Q: The target is an immunoglobulin super DCC subclass member from Perkinsus olseni, possibly one domain of it: MYFFVNALVIALVAANNACNDVDKNTINGQLFPGYLWHCSKDALLAPKKLIPKCLEEGCGLTDKCAQCFGDFGQCGLSCVEQCLVKPSDPACKACMDKNNCNAPLLTCTGLSQIMPAPTKVSMQCK

The starting antibody Fv is: VH: QVQLVQSGAEVKKPGASVKVSCKAFGYTFTTGFMHWVRQAPGQGLEWVGWIMTEYGLTNYAQKFQGRVTMTRDTSISTAYMELSRLRSDDTAVYYCARFDEDLPAFDIWGQGTMVTVSS VL: DIQMTQSPSSVSASVGDRVTIACRASESSEYPKNWYQQRPGKAPQLLIYAADTLHSGVPSRFSGSGSGTDFTLTINSLQPEDFATYYCQQGKGLRWTFGGGTKLEIK

Backbone model:
């Protein structure tokens, strides 16, 4: 009997390595961390639904790739006090790691490391 | 049964303060944001601000900045809006509204609290 | 903040008529487009979200459409209980604003 397949497999079948090479080039761009911060502020009320729209519109990310950041931002609501105003604060990274927000982003996107924390909001993705 | 129940009507003099409460039932209060919206007699809906119920982060409309304070008590699933230095043009019905982030939209509204400011 | 211009400000119509209410946002976006109904003396109620999705319990005579800056609410076969004020809303950023409202009077 295959009882393991129910809940955990649904979560594991969610996006994995969802960002293609073009997506990854955009994400590794110098402005992307600051633009993601912009999207996170813009979408604060509904990060899971609205961050992907912001990234698709401004960065041209594919939908599955952009959804990885929606899930990341949703997880990051647990860290809003530490991250919203100053994502470069070490307390932000500590909170995001404690809440296990960073590792699932790497799995979902296929990135080898998390983007550097921005020190400045960017209104442009590229 | 998901609902928001607000405190009763208030009559205040100009210069006073008012504090309206909004108690949540039937859902996890600490998830997301509670909004406050007011409506003067015969007028449209005017957004006042929101509070993030778990952490207490707030954002207010520019018009109310410096006069409004939003708080909550998570132990009793209750949000509060306090408006100070009341004027006659603050006479309105004040609503709390739950923002459902999965829609997203204001899916549940309180019944409203009439605040009358008169000499 | 997105400014919402709603038209007409009021409309009178007969039971059975088709009524269309329009809303224009000050800037184009793919952010949510919502409609609320407020009956006299009552709190507003969510009618339509995501431009075209009926909220639970809303009759099928209501429909929404639109994208970018322009979106509409249509009521097919107007009923007496549809006497209300209708508000549009689009959210972006930290603040979510309402249109000025459209008062629907049934004769």

What is the site like?

A: Its center is a hydrophobic target loop, Leu44, Leu45 and Ala46, flanked by helical residues including Asp42, Lys49, Leu50 and Val80. Every structure and outcome here is a model's prediction, with no laboratory measurement behind it. Numbering is sequential along each chain; binder residues are marked VH or VL, and the rest are the target's.

Q: What does isoleucine in place of VL Glu30 do?

A: This CDR-L1 glutamate only grazes Lys53. The replacement is expected to enhance affinity greatly, and the mutant becomes the current lead. Isoleucine nestles against Asp42, Leu50, Lys53 and Cys54, with a backbone hydrogen bond to Lys53. It probably covers nonpolar surface while removing a negative charge near Asp42.

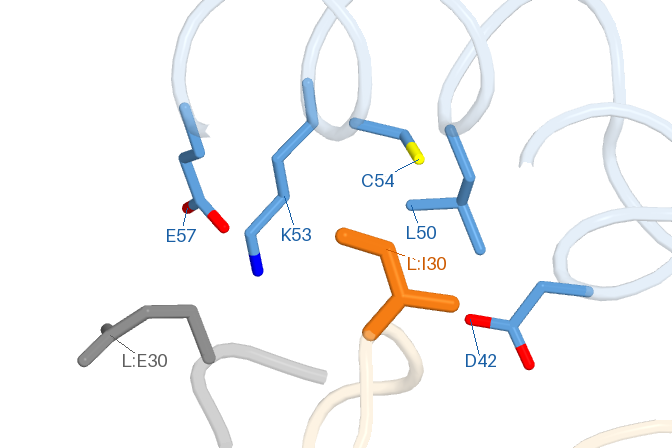
Isoleucine (orange) in place of VL Glu30 (gray, overlaid on the new pose), with target Asp42, Leu50, Lys53 and Cys54 in blue. Dashes in these pictures mark polar contacts in a single prediction; the description keeps to bonds found in a majority of the models.

Q: How about arginine in place of VH Pro104, with proline in place of VL Trp96?

A: The CDR-H3 proline rests on Ala46, and the CDR-L3 tryptophan on Leu45. By the model, this mutant is far less likely to bind than the current lead. Arginine reaches Leu50, the new proline hardly meets Leu45, and VH Met52 loses Val80. Uncovering Leu45 or bringing positive charge near Lys49 could be responsible.

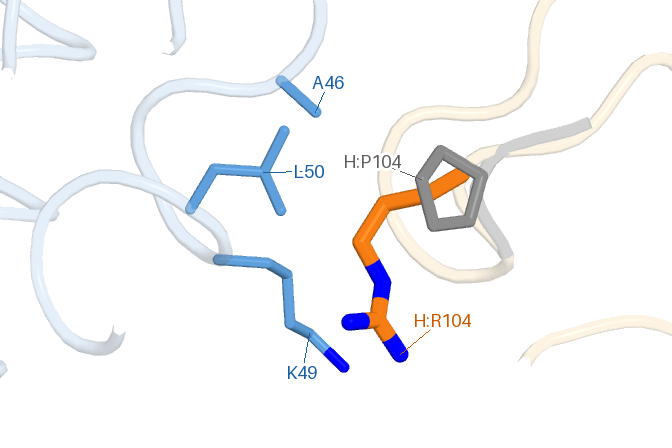
Arginine in place of VH Pro104, with target Ala46, Lys49 and Leu50.

Q: And valine in place of VH His35?

A: This CDR-H1 histidine brushes Leu45. Predicted affinity is about the same, so the current lead stays. Valine makes no stable contact, while VH Phe99 gains Ala46. The histidine's light touch seems dispensable.

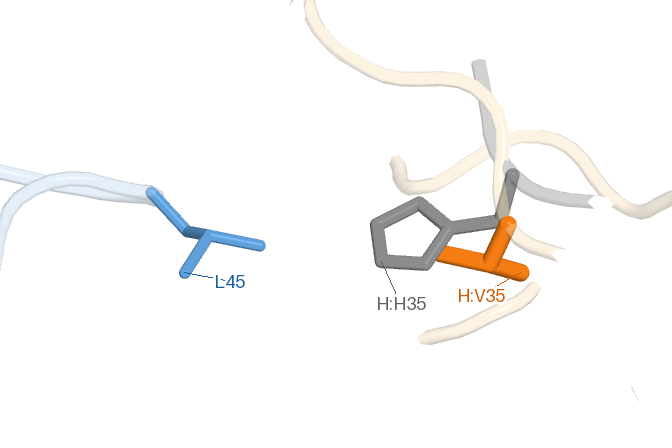
Valine in place of VH His35, with target Leu45.

Q: What about glutamate in place of VH Tyr55 and methionine in place of VH Phe99?

A: The CDR-H2 tyrosine lies against Ser78, and the CDR-H3 phenylalanine against Leu45. The pair is expected to reduce affinity sharply and is dropped. Methionine keeps Leu45, but glutamate only skims Leu77 and Glu81; VH Met52 loses Val80, and VH Glu101 loses Ala46. Lost aromatic surface or repulsion from Glu81 may be the cause.

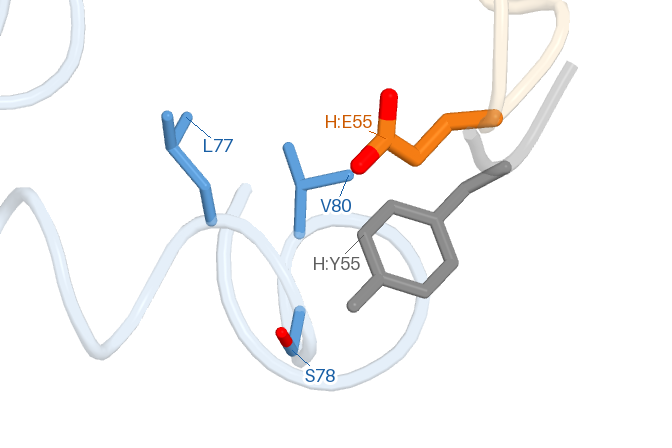
Glutamate in place of VH Tyr55, with target Leu77, Ser78 and Val80.

Q: What happens with leucine in place of VH Glu101?

A: This CDR-H3 glutamate sits against Ala46. The model finds binding about as likely, and the current lead stands. Leucine only brushes Leu45, Ala46, Lys49 and Gln74, apparently finding no pocket to fill.

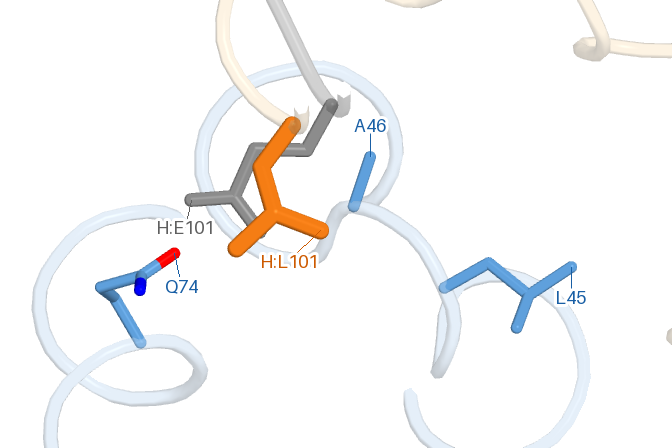
Leucine in place of VH Glu101, with target Leu45, Ala46 and Gln74.

Q: And valine in place of VH Pro104, with serine in place of VL Ile30?

A: Proline contacts Ala46, while isoleucine covers Asp42, Leu50, Lys53 and Cys54. Expected affinity hardly moves, so the pair is not kept. Valine meets Ala46, Lys49 and Leu50, and VH Phe99 gains Ala46. Serine retains only Lys53 from that patch but hydrogen-bonds to Glu57. Gains and losses may cancel.

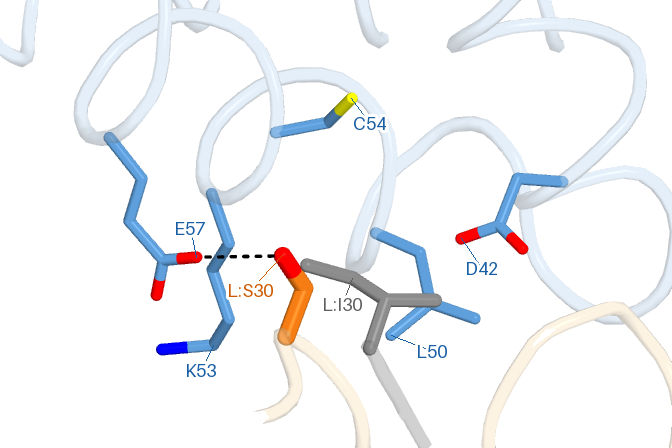
Serine in place of VL Ile30, with target Asp42, Leu50, Lys53 and Glu57.

Q: What does valine in place of VH Pro104 do alone?

A: Again the proline starts on Ala46. This mutant is more likely to bind, by the model, and becomes the current lead. Valine spans Ala46, Lys49 and Leu50, and VH Phe99 gains Ala46. A small branched side chain seems to suit this surface, which includes lysine's hydrocarbon stem. The comparison suggests that VL Ser30 offset this benefit in the previous mutant.

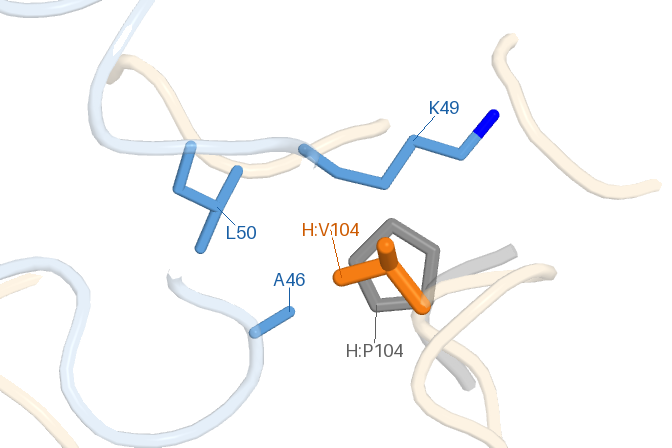
Valine in place of VH Pro104, with target Ala46, Lys49 and Leu50.

Q: How about glutamine in place of VH Asp102?

A: This CDR-H3 aspartate lightly touches Lys49. Predicted affinity holds level, and aspartate stays. Glutamine touches Lys49 just as lightly, suggesting that the negative charge contributes little.

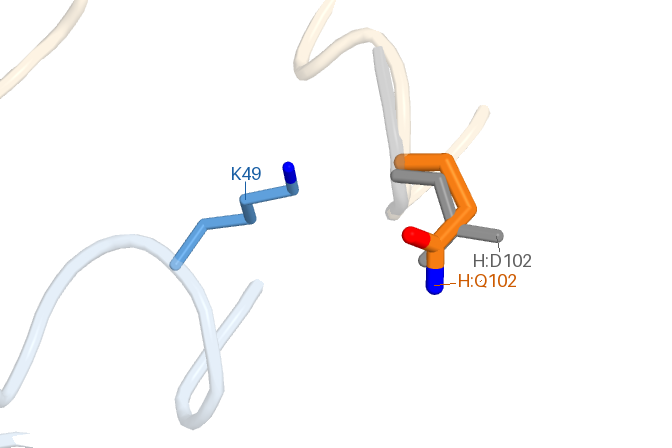
Glutamine in place of VH Asp102, with target Lys49.

Q: What about leucine in place of VH Met52 and tryptophan in place of VH Val104?

A: The CDR-H2 methionine leans on Val80, and valine on Ala46, Lys49 and Leu50. Binding becomes far less likely, by the model, so neither is kept. The mutant cannot be placed reliably, leaving no contacts to explain the result. Tryptophan may be too bulky, though leucine could also contribute.

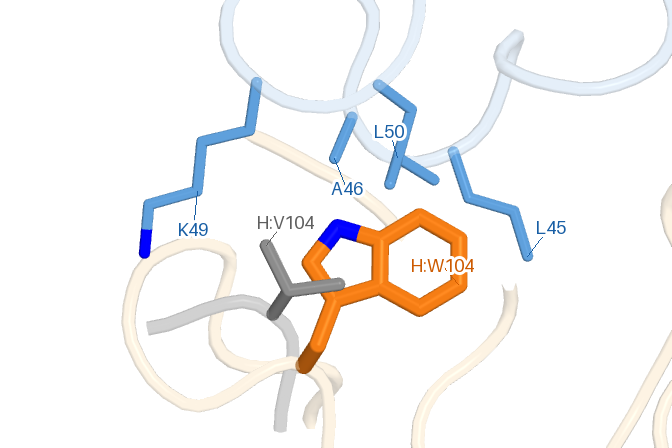
Tryptophan in place of VH Val104, with target Leu45, Ala46, Lys49 and Leu50.

Q: And glycine in place of VH Phe33, with tryptophan in place of VH Leu57?

A: The CDR-H1 phenylalanine covers Leu44 and Leu45; the CDR-H2 leucine grazes Leu44, Val80 and Leu84. These replacements are expected to reduce affinity, and the current lead remains. Glycine has no lasting contact, while tryptophan settles on Leu44 and Val80. VH Trp50 loses Leu44, VH Met52 trades Val80 for Leu45, and VH Tyr55 gains Leu77 but loses a hydrogen bond to the Ser78 backbone. The missing ring or these rearrangements could account for the drop.

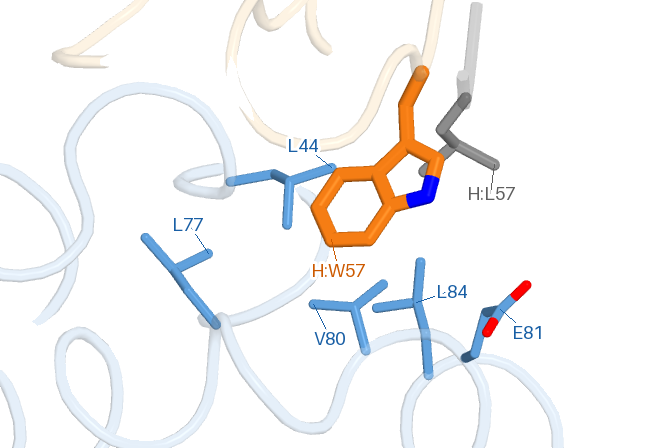
Tryptophan in place of VH Leu57, with target Leu44, Val80 and Leu84.

Q: What does histidine in place of VH Glu101 do?

A: In the current lead, glutamate hydrogen-bonds to Gln74. No real change in affinity is expected, so it stays. Histidine rests on Ala46 instead, which suggests that the hydrogen bond is replaceable.

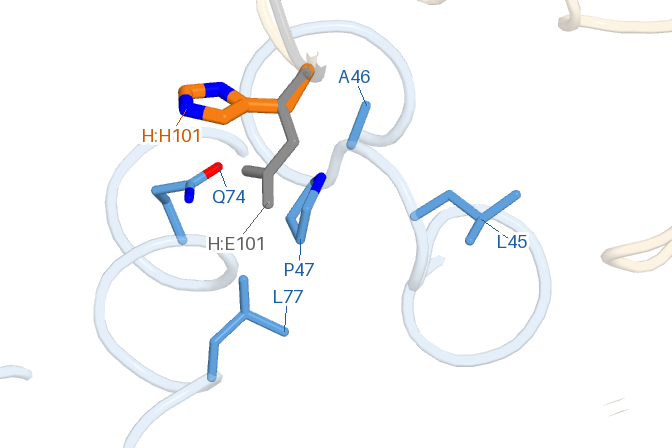
Histidine in place of VH Glu101, with target Leu45, Ala46 and Gln74.

Q: How about leucine in place of VL Lys33 and phenylalanine in place of VL Trp96?

A: The CDR-L1 lysine has no stable target contact, and tryptophan lies on Leu45. Together the replacements are expected to enhance affinity, and both enter the current lead. Leucine also stays off the target, while phenylalanine keeps Leu45. VH Asp102 gains a backbone hydrogen bond to Lys49, and VL Ile30 picks up contact with Asp42 and Ala43, although VH Phe99 loses Ala46 and VH Val104 loses Leu50. The loops may seat better, but neither replacement can be credited alone.

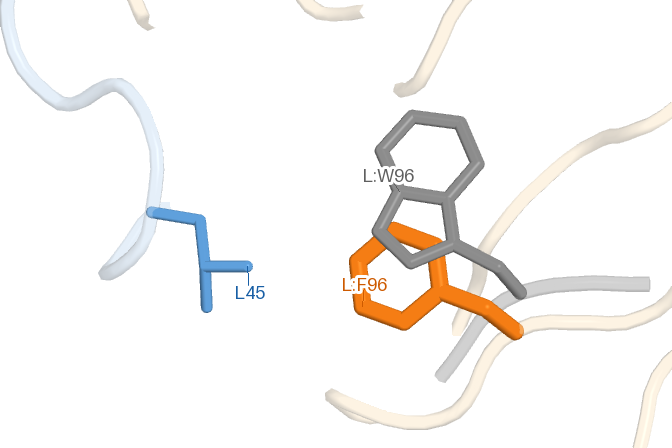
Phenylalanine in place of VL Trp96, with target Leu45.

Q: And methionine in place of VL Ile30, with alanine in place of VL Phe96?

A: Isoleucine contacts Asp42, Ala43, Leu50, Lys53 and Cys54, and phenylalanine contacts Leu45. The model rates this mutant far less likely to bind, so it is set aside. Methionine preserves most of isoleucine's contacts, but alanine loses Leu45. VH Met52 and VH Tyr55 come off Val80, and the hydrogen bond to Ser78 disappears. Losing the ring is the likelier cause, though it is not isolated.

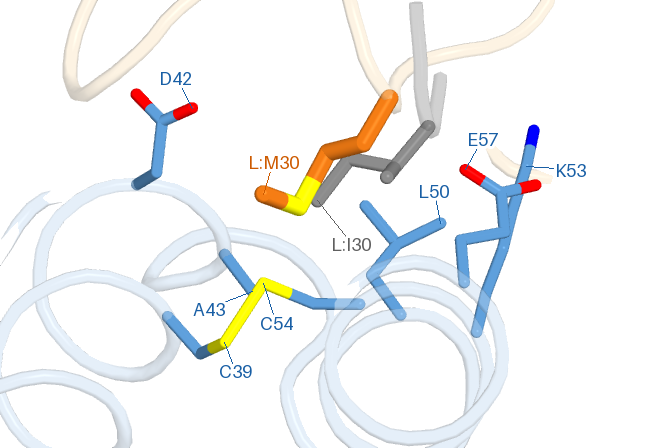
Methionine in place of VL Ile30, with target Asp42, Ala43, Leu50, Lys53 and Cys54.

Q: What about proline in place of VH Glu101?

A: Glutamate touches Ala46 and hydrogen-bonds to Gln74. Modelled affinity is essentially unchanged, and the current lead stays. Proline keeps only Ala46, again suggesting a tolerant position.

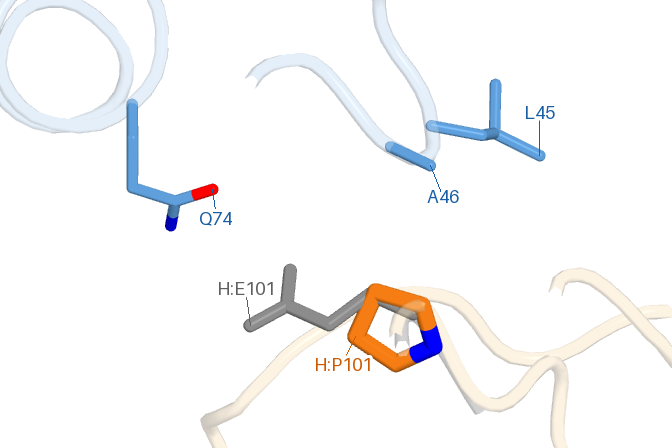
Proline in place of VH Glu101, with target Leu45, Ala46 and Gln74.

Q: Which design ranks best overall?

A: The one carrying VH Val104, VL Ile30, VL Leu33 and VL Phe96. By the model, it is far more likely to bind than the start, and its interface is confidently predicted.

Its sequence is: VH: QVQLVQSGAEVKKPGASVKVSCKAFGYTFTTGFMHWVRQAPGQGLEWVGWIMTEYGLTNYAQKFQGRVTMTRDTSISTAYMELSRLRSDDTAVYYCARFDEDLVAFDIWGQGTMVTVSS VL: DIQMTQSPSSVSASVGDRVTIACRASESSIYPLNWYQQRPGKAPQLLIYAADTLHSGVPSRFSGSGSGTDFTLTINSLQPEDFATYYCQQGKGLRFTFGGGTKLEIK

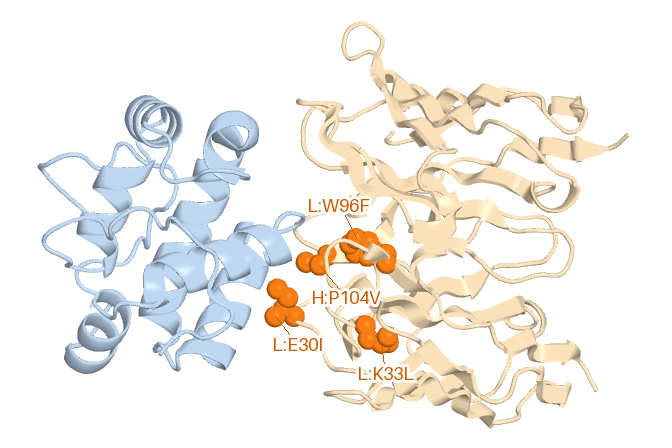
The final complex, with the target pale blue, the binder pale orange and side chains that differ from the start as orange spheres.

Q: What does this target want from a binder?

A: The predictions favor aromatic rings around the Leu44 and Leu45 loop, from VH Phe33, VH Trp50, VH Phe99 and VL Phe96, with VH Met52 and VH Tyr55 against Val80. The clearest single gains come from branched nonpolar side chains: VL Ile30 by Leu50 and Cys54, and VH Val104 by Ala46 and Lys49. VH positions 35, 101 and 102 tolerate the replacements tried without benefiting.

The predictions disfavor removing rings at VH 33, VH 55, VH 99 or VL 96, and putting arginine or tryptophan at VH 104, although each of these cautions rests on paired replacements.